The target was a DUF4219 domain-containing protein from Amygdaloideae.

Target sequence: MTDTVVPSLIVHKLLNQNNYEVWSSRVKTYLLAKDLWDIVEATTEPPKREDGEVEYKAWRKSNAEALHFIRISCGEDTFSFIRGTSTAKVAWDILAEKLKPAEASQATGTGMCTFALSI

Starting nanobody, numbered sequentially along the chain: EVQLVESGGGLVQAGESLRLSCAASGSIFGGSLWGWYRQPPGKQREGVAAIRNIIDESYAESVKGRFAISKANAKNTVYLQMNSLRPEDTAVYYCKVRQGGEKYWGQGTQVTVSS

A model of the two together, with the target as the first chain:
């Protein structure tokens, strides 16, 4: 009984309108530690079931883990933005679009029109 | 560009074990998806096992409990440990990596299991 080490309770505030930057930093750190951040950052198309059942299932496990953690980290109002999403990447991108502060991150959201045109 | 080289194949008796290796040359991204496939004589190529990172893995039903896929990140190498081999496991085994919208295949290594 006493030999079970219960992981420290992850104490972080659920995502709301005012805490995106701190929330995203903490969630990203967790996903990095679980080797799941690359699923959220994914630049590659997910494998299709028809192309490889074993590959699809391996990806699906990783995606489900990442998506689950993002979902349970959202407050009720913010969860509604991503309720219908099936990929961690889409869920993350929606939350960033909806909740990043008006002073927008220089890395990804700054000047969306300008950034999109430069691509 | 990624090139994959499989090794470790050979002739073994039923019930024995083999360990296949697949080493990649070139740049492998984090989150790349590695797989082992096999083509039995006269049959279509079929999936055997896949792994993303070191913790998310999947197996074909016919090999669950006998085969184990693992990855050595520092070596850009994935392994397939094949235990309790059966004659029906006889095939050419191929390594595959999926990353950056690209799919890379190795040339294959022959595994023959005699009864």
């Amino acid at each position: 009984m006493t030999d079970t080490v219960v992981p420290s309770l992850i104490v972080h505030k659920l995502l709301n309108q005012n805490n995106y930057e701190v929330w995203s930093s903490r969630v990203k750190t967790y996903l990095l530690a679980k080797d799941l951040w690359d699923i959220v950052e994914a630049t590659t198309e997910p494998p299709k079931r028809e192309d490889g059942e074993v590959e699809y299932k391996a990806w699906r496990k990783s995606n489900a883990e990442a998506l689950h953690f993002i979902r349970i980290s959202c407050g009720e109002d913010t969860f509604s933005f991503i309720r219908g999403t099936s990929t961690a990447k889409v869920a993350w991108d929606i939350l960033a679009e909806k909740l990043k502060p008006a002073e927008a991150s220089q890395a990804t959201g700054t000047g969306m029109c300008t950034f999109a045109l430069s691509i | 560009e990624v090139q994959l080289v499989e090794s470790g194949g050979g002739l073994v008796q039923a019930g024995e074990s083999l360990r296949l290796s697949c080493a990649a040359s070139g740049s492998i991204f984090g989150g790349s998806l590695w797989g082992w496939y096999r083509q039995p004589p006269g049959k279509q190529r079929e999936g055997v096992a896949a792994i993303r990172n070191i913790i998310d893995e999947s197996y074909a039903e016919s090999v669950k409990g006998r085969f184990a896929i693992s990855k050595a990140n520092a070596k850009n190498t994935v392994y397939l440990q094949m235990n309790s081999l059966r004659p029906e496991d006889t095939a050419v085994y191929y390594c595959k990596v999926r990353q950056g919208g690209e799919k890379y295949w190795g040339q294959g290594t022959q595994v023959t299991v005699s009864s």

All structures and effects on binding described here were computed, and none has been tested by experiment.

Trial 1 introduced K96S in CDR3, giving a predicted binder about equal to the starting design, which remained the baseline. Binder Lys96 had rested against target Glu55 and formed a salt bridge with it, whereas serine offered a hydrogen bond. Binder Arg98 and Lys103 took up salt bridges with Glu55, which may have compensated. In exchange, they lost their links to the target's Pro46 backbone and Asp51, respectively, and binder Asn53 lost contact with target Asp35.

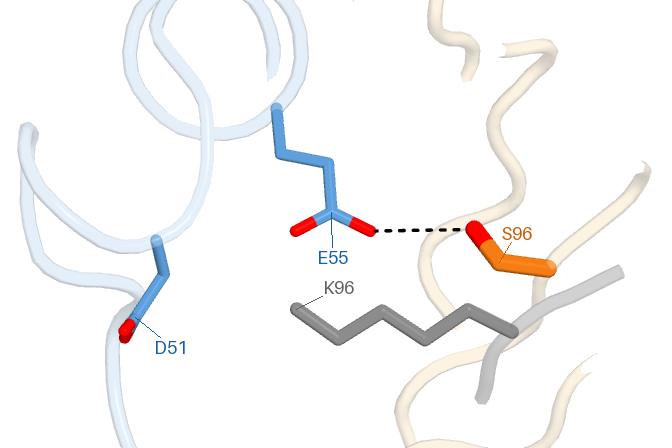
K96S near target Asp51 and Glu55, with the old side chain in gray, the new one in orange and target residues in blue. In every panel, a dashed line is a polar contact in that particular model; the text goes by what most predictions agree on, which may be fewer bonds.

In trial 2, the CDR2 replacements R52K and S58D produced a poorer predicted binder and were discarded. In the baseline, binder Arg52 formed a salt bridge with target Asp38, hydrogen-bonded to Ser62 and the Asp35 backbone, and lay against Ile39. Binder Ser58 sat against target Val54, Lys57 and Ala58. The variant could not be placed reliably on the target. Lysine lacks arginine's branched array of hydrogen-bond donors, and aspartate puts a charge beside nonpolar groups, so either could have been responsible.

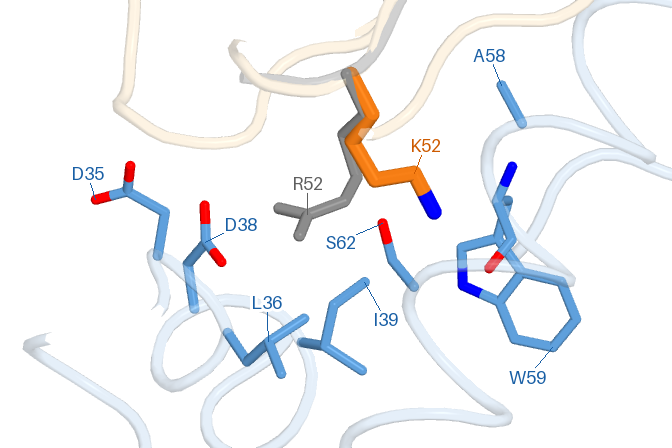
R52K, overlaid on the baseline pose, among target Asp35, Asp38, Ile39 and Ser62.

Trial 3 combined E57W and S58W in CDR2. The result was a poorer predicted binder with no dependable docking arrangement, and neither replacement was kept. Binder Glu57 had hydrogen-bonded to target Lys61 through its own backbone, while Ser58 lay close against the target helix. Adjacent tryptophans may have been too bulky for this close approach, although their effects were not separated.

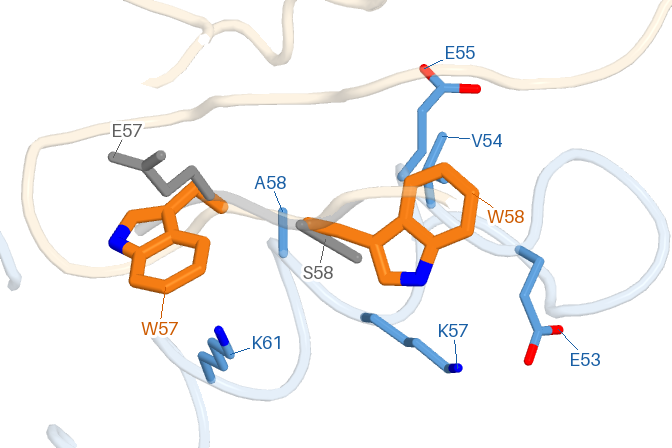
E57W and S58W, overlaid on the baseline pose, beside target Val54, Lys57, Ala58 and Lys61.

Pairing D56I in CDR2 with R98Q in CDR3, trial 4 also yielded a poorer predicted binder, leaving the baseline in place. Binder Asp56 had contacted target Lys61 and hydrogen-bonded to Ser62, despite the like charge of nearby Glu65. Binder Arg98 had lain against target Pro47 and hydrogen-bonded to the backbone of Glu45 and Pro46. The variant's position was too uncertain to assign contacts. Isoleucine's branched bulk or glutamine's shorter reach might have contributed.

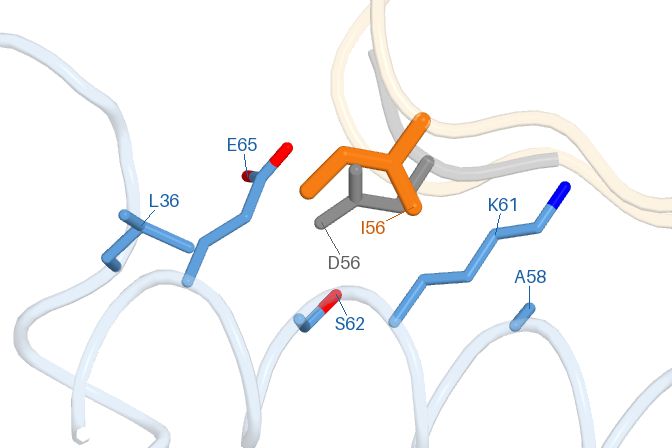
D56I near target Leu36, Lys61, Ser62 and Glu65.

Trial 5 made the single CDR1 replacement L33I, which gave a much better predicted binder and became the baseline. Like leucine, isoleucine packed against target Pro47 and Glu55, and elsewhere binder Asn53 gained a hydrogen bond to the backbone of target Lys34. Isoleucine branches closer to the main chain and may have fitted this surface more snugly, but such similar contacts did not fully explain so large a gain.

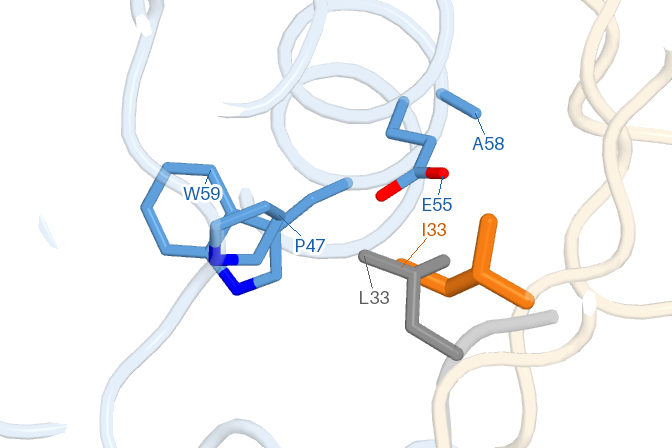
L33I beside target Pro47, Glu55, Ala58 and Trp59.

With D56E, trial 6 gave a poorer predicted binder than the Ile33 baseline, and the replacement was dropped. Binder Asp56 had hydrogen-bonded to both the side chain and backbone of target Ser62. Glutamate lost these bonds, keeping only the contact with target Lys61 and the unfavorable proximity to Glu65. The bond from binder Asn53 to target Lys34 also disappeared. The extra methylene probably carried the carboxylate out of position.

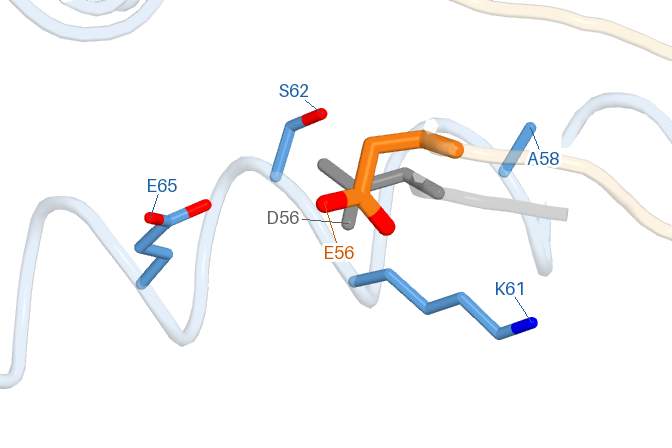
D56E near target Lys61, Ser62 and Glu65.

Trial 7 combined N53D in CDR2 with R98H in CDR3 and was rejected as a much poorer predicted binder. Binder Asp53, unable to donate asparagine's hydrogen bond to the target Lys34 backbone, lay against the similarly charged target Asp35. Binder His98 still touched target Pro47 but lost arginine's hydrogen bond to the Glu45 backbone and its salt bridge with Asp51. Binder Ser58 also lost contact with target Ala58. Both replacements plausibly suited these acidic surroundings less well.

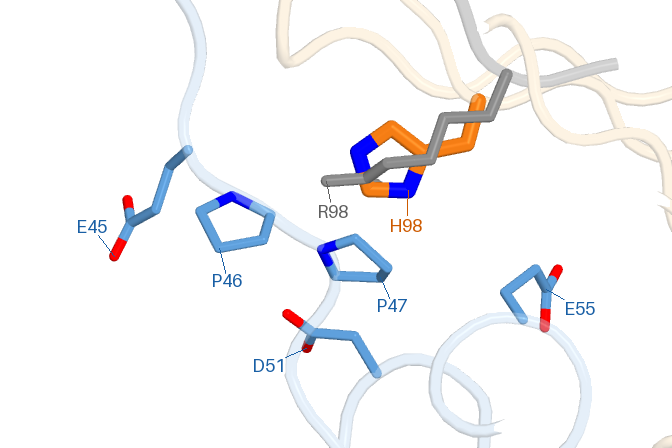
R98H near target Glu45, Pro46, Pro47 and Asp51.

N53V alone, in trial 8, made a much poorer predicted binder and was not retained. Valine has no polar group to maintain the hydrogen bond to the target Lys34 backbone, and it only grazed Lys34, Asp35 and Ser62. Binder Ser58 again lost contact with target Ala58. A purely nonpolar side chain appeared to gain little at this polar site.

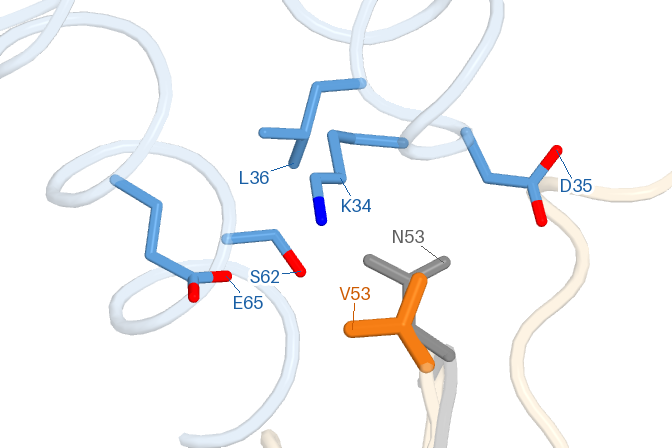
N53V near target Lys34, Asp35, Leu36 and Ser62.

In trial 9, S58N likewise gave a much poorer predicted binder, and serine was kept. Asparagine still contacted target Val54 and Lys57 but no longer Ala58, and binder Asn53 lost its hydrogen bond to target Lys34. Even a modest enlargement may have shifted CDR2 on the helix, consistent with the earlier variants carrying aspartate or tryptophan here.

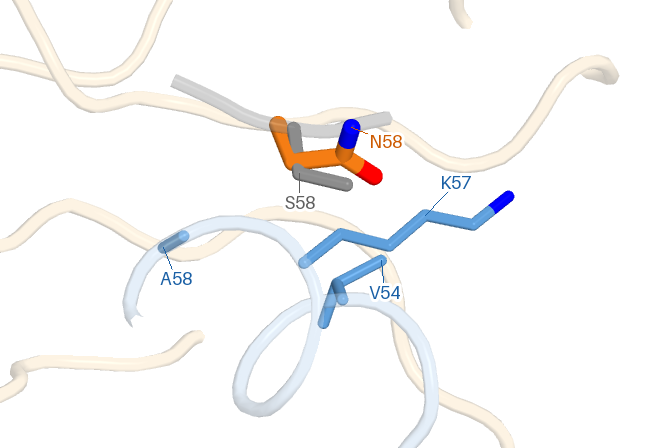
S58N beside target Val54, Lys57 and Ala58.

Trial 10 joined D56Q to the CDR3 replacement G101Q; the variant was a poorer predicted binder and was set aside. Binder Gln56 removed the like charge near target Glu65 but gave up aspartate's hydrogen bonds to Ser62 and made only faint contacts. Binder position 101 remained peripheral, brushing target Glu45 instead of Thr44. Binder Asn53 switched its backbone partner from target Lys34 to Asp35, while binder Arg98 traded its bond to the target Glu45 backbone for a salt bridge with Glu55. Neither replacement was tested alone.

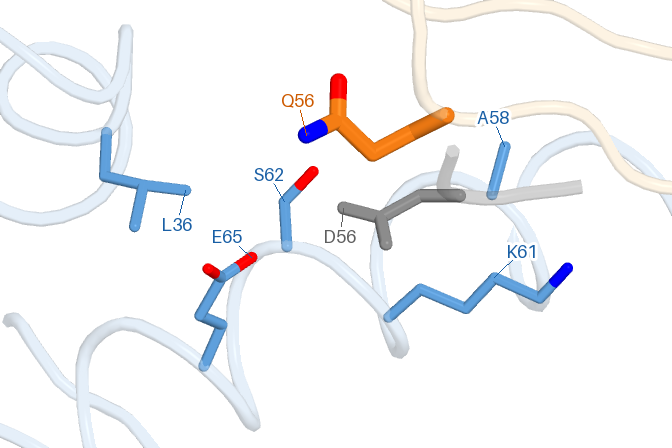
D56Q near target Ala58, Lys61, Ser62 and Glu65.

Trial 11 reversed the charge at the same CDR2 position with D56R, producing a much poorer predicted binder that was discarded. Arginine formed a salt bridge with target Glu65, hydrogen-bonded to the Lys34 backbone and lay against Leu36 and Ser62. However, the hydrogen bonds to Ser62 were lost, as was the bond from binder Asn53 to target Lys34. The long side chain may have disturbed the loop's fit more than charge pairing could offset.

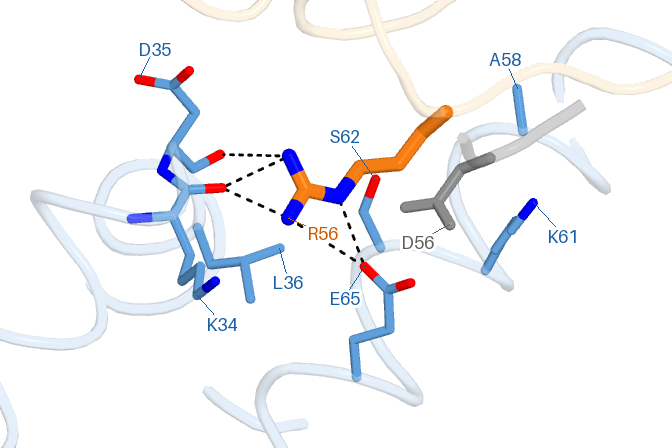
D56R among target Lys34, Leu36, Ser62 and Glu65.

The CDR2 replacements I55T and D56A, in trial 12, gave a better predicted binder and together entered the baseline. Binder Ile55 had scarcely reached target Glu65, whereas threonine hydrogen-bonded to it. Binder Ala56 gave up the bonds to target Ser62 and only lightly touched the helix, but it removed the negative charge near Glu65 without adding bulk. The pair may thus have turned an unfavorable neighbor into a partner, although their separate contributions were unknown.

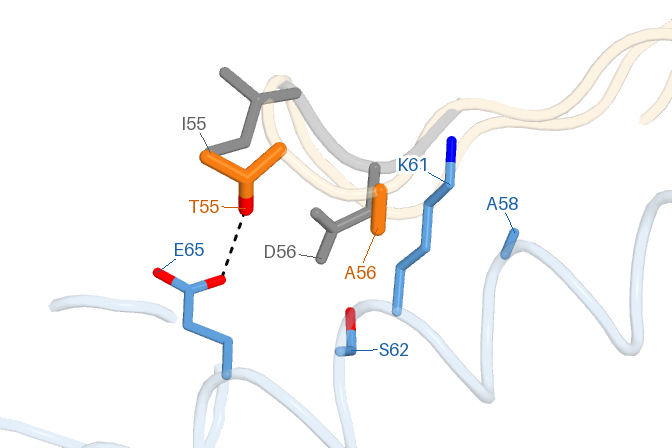
I55T and D56A near target Ala58, Lys61, Ser62 and Glu65.

Trial 13 added I54P in CDR2 and R98Y in CDR3, yielding a comparable predicted binder, so the baseline stood. Binder position 54 made no persistent target contact with either residue. Binder Tyr98 lost arginine's hydrogen bond to the target Glu45 backbone and its salt bridge with Asp51, instead lying against Pro47 and Asp51. Binder Tyr37 and Lys103 gained packing with target Val54 and Asp51, respectively. The added packing may have balanced the lost polar bonds.

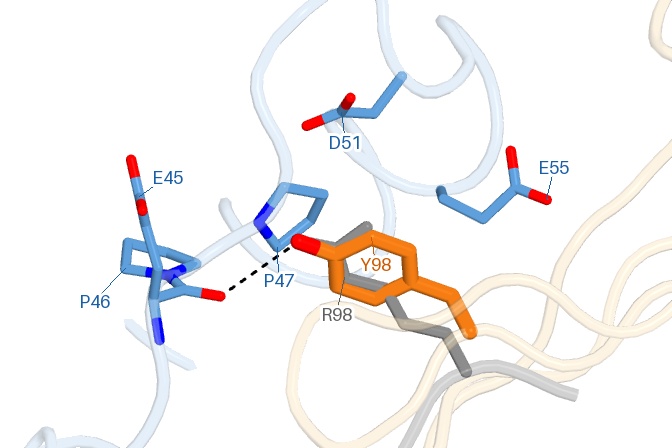
R98Y near target Glu45, Pro47, Asp51 and Glu55.

In trial 14, I33R in CDR1 and Y59T in CDR2 resulted in a much poorer predicted binder and were abandoned. No reliable bound arrangement emerged. Binder Ile33 had fitted against target Pro47 and Glu55, whereas binder Tyr59 had only brushed target Val54. A long, charged side chain in place of the compact isoleucine seemed the likelier cause, but Y59T could not be excluded.

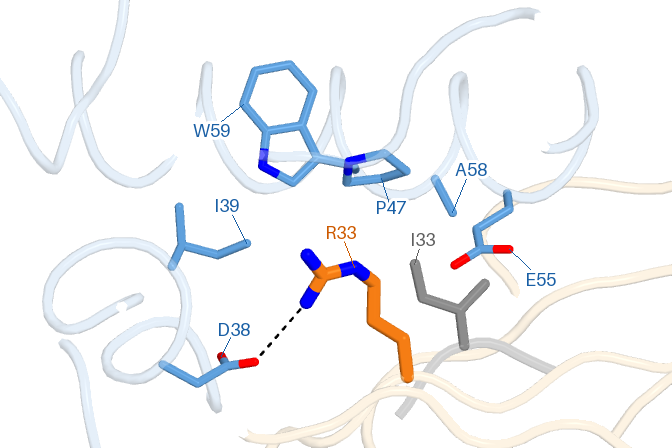
I33R among target Asp38, Ile39, Pro47, Glu55 and Trp59.

Trial 15 introduced N53T and E57I in CDR2, and this better predicted binder became the new baseline. In the preceding baseline, binder Asn53 no longer held its hydrogen bond to target Lys34, and threonine similarly made only light contacts, with Lys34, Asp35 and Ser62. Binder Ile57 preserved the main-chain hydrogen bond to target Lys61. These contacts did not explain the gain. Removing a negative charge facing a largely acidic site may have helped, and threonine, unlike the valine tried earlier, kept position 53 polar.

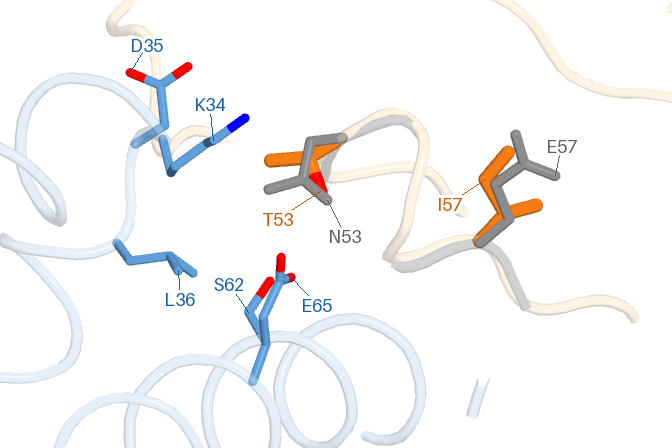
N53T and E57I, shown with target Lys34, Asp35, Ser62 and Glu65.

G100D and K103H, both in CDR3, left trial 16 with an essentially equivalent predicted binder and were not adopted. Binder position 100 only skimmed target Thr44 before and after. Binder His103 lost lysine's salt bridge with target Asp51 and made no lasting contact. That bridge therefore seemed dispensable, perhaps because binder Arg98 also paired with Asp51 in the baseline.

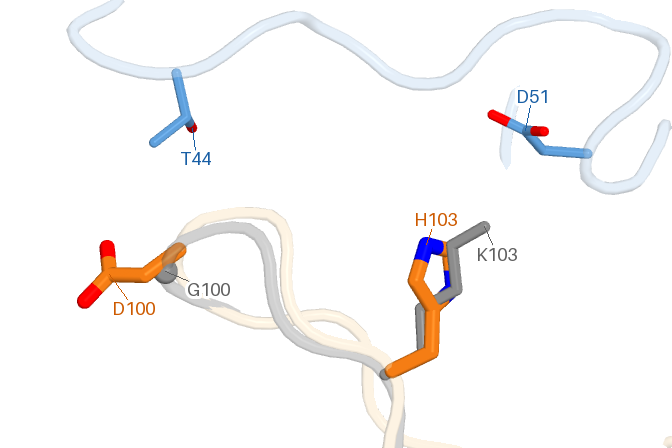
G100D and K103H near target Thr44 and Asp51.

Trial 17 tested W34F in CDR1, giving neither a better nor a poorer predicted binder, and tryptophan was retained. Neither aromatic side chain touched the target consistently, which probably accounted for the lack of effect.

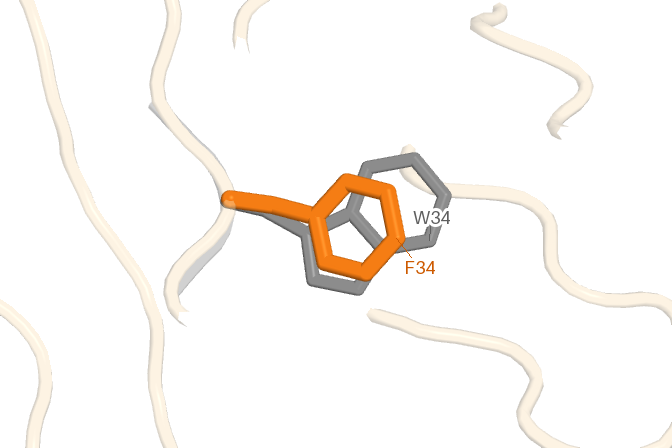
W34F, with no target residue close enough to be drawn.

The best design overall was that of trial 15, carrying L33I, N53T, I55T, D56A and E57I. It was a much better predicted binder than the starting nanobody, and its interface was modeled with confidence.

Final sequence: EVQLVESGGGLVQAGESLRLSCAASGSIFGGSIWGWYRQPPGKQREGVAAIRTITAISYAESVKGRFAISKANAKNTVYLQMNSLRPEDTAVYYCKVRQGGEKYWGQGTQVTVSS

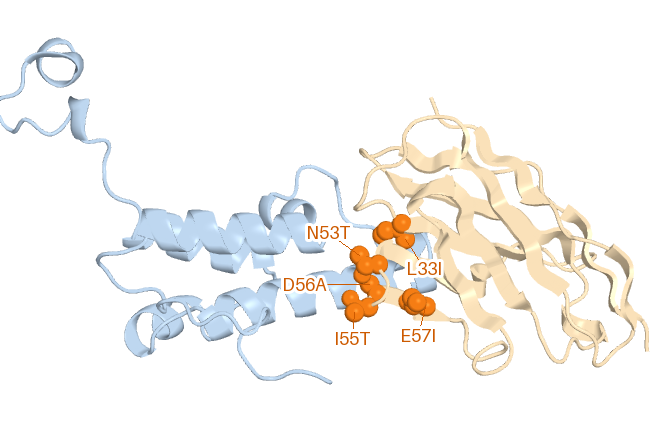
The whole final complex, with the target in pale blue, the binder in pale orange and side chains differing from the start as orange spheres.

The predictions favored a binder that fitted closely around target Pro47 and Glu55 and along the helix from Val54 to Glu65. A compact hydrophobic side chain suited binder position 33, where isoleucine gave the clearest single gain. Binder Tyr37 and Ala50 also bordered target Glu55 but were never varied. Binder Arg52 linked target Asp35, Asp38, Ile39 and Ser62 in the best design, although it was replaced only as part of a pair. In CDR3, Lys96, Arg98 and Lys103 met the target's acidic Glu55 and Asp51, yet each could be exchanged in some variant without a clear predicted cost.

Along the helix, the models favored small side chains at binder positions 56 and 58, with alanine and serine in the best design, and a hydrogen-bond donor such as threonine at 55 facing target Glu65. An uncharged polar residue suited binder position 53, while position 57 bonded through its backbone and accommodated isoleucine. The predictions argued against enlarging binder positions 56 or 58, even to gain a salt bridge, and against valine at 53. On the weaker evidence of paired replacements, they also disfavored aspartate at 53, arginine at 33, lysine at 52, and glutamine or histidine at 98.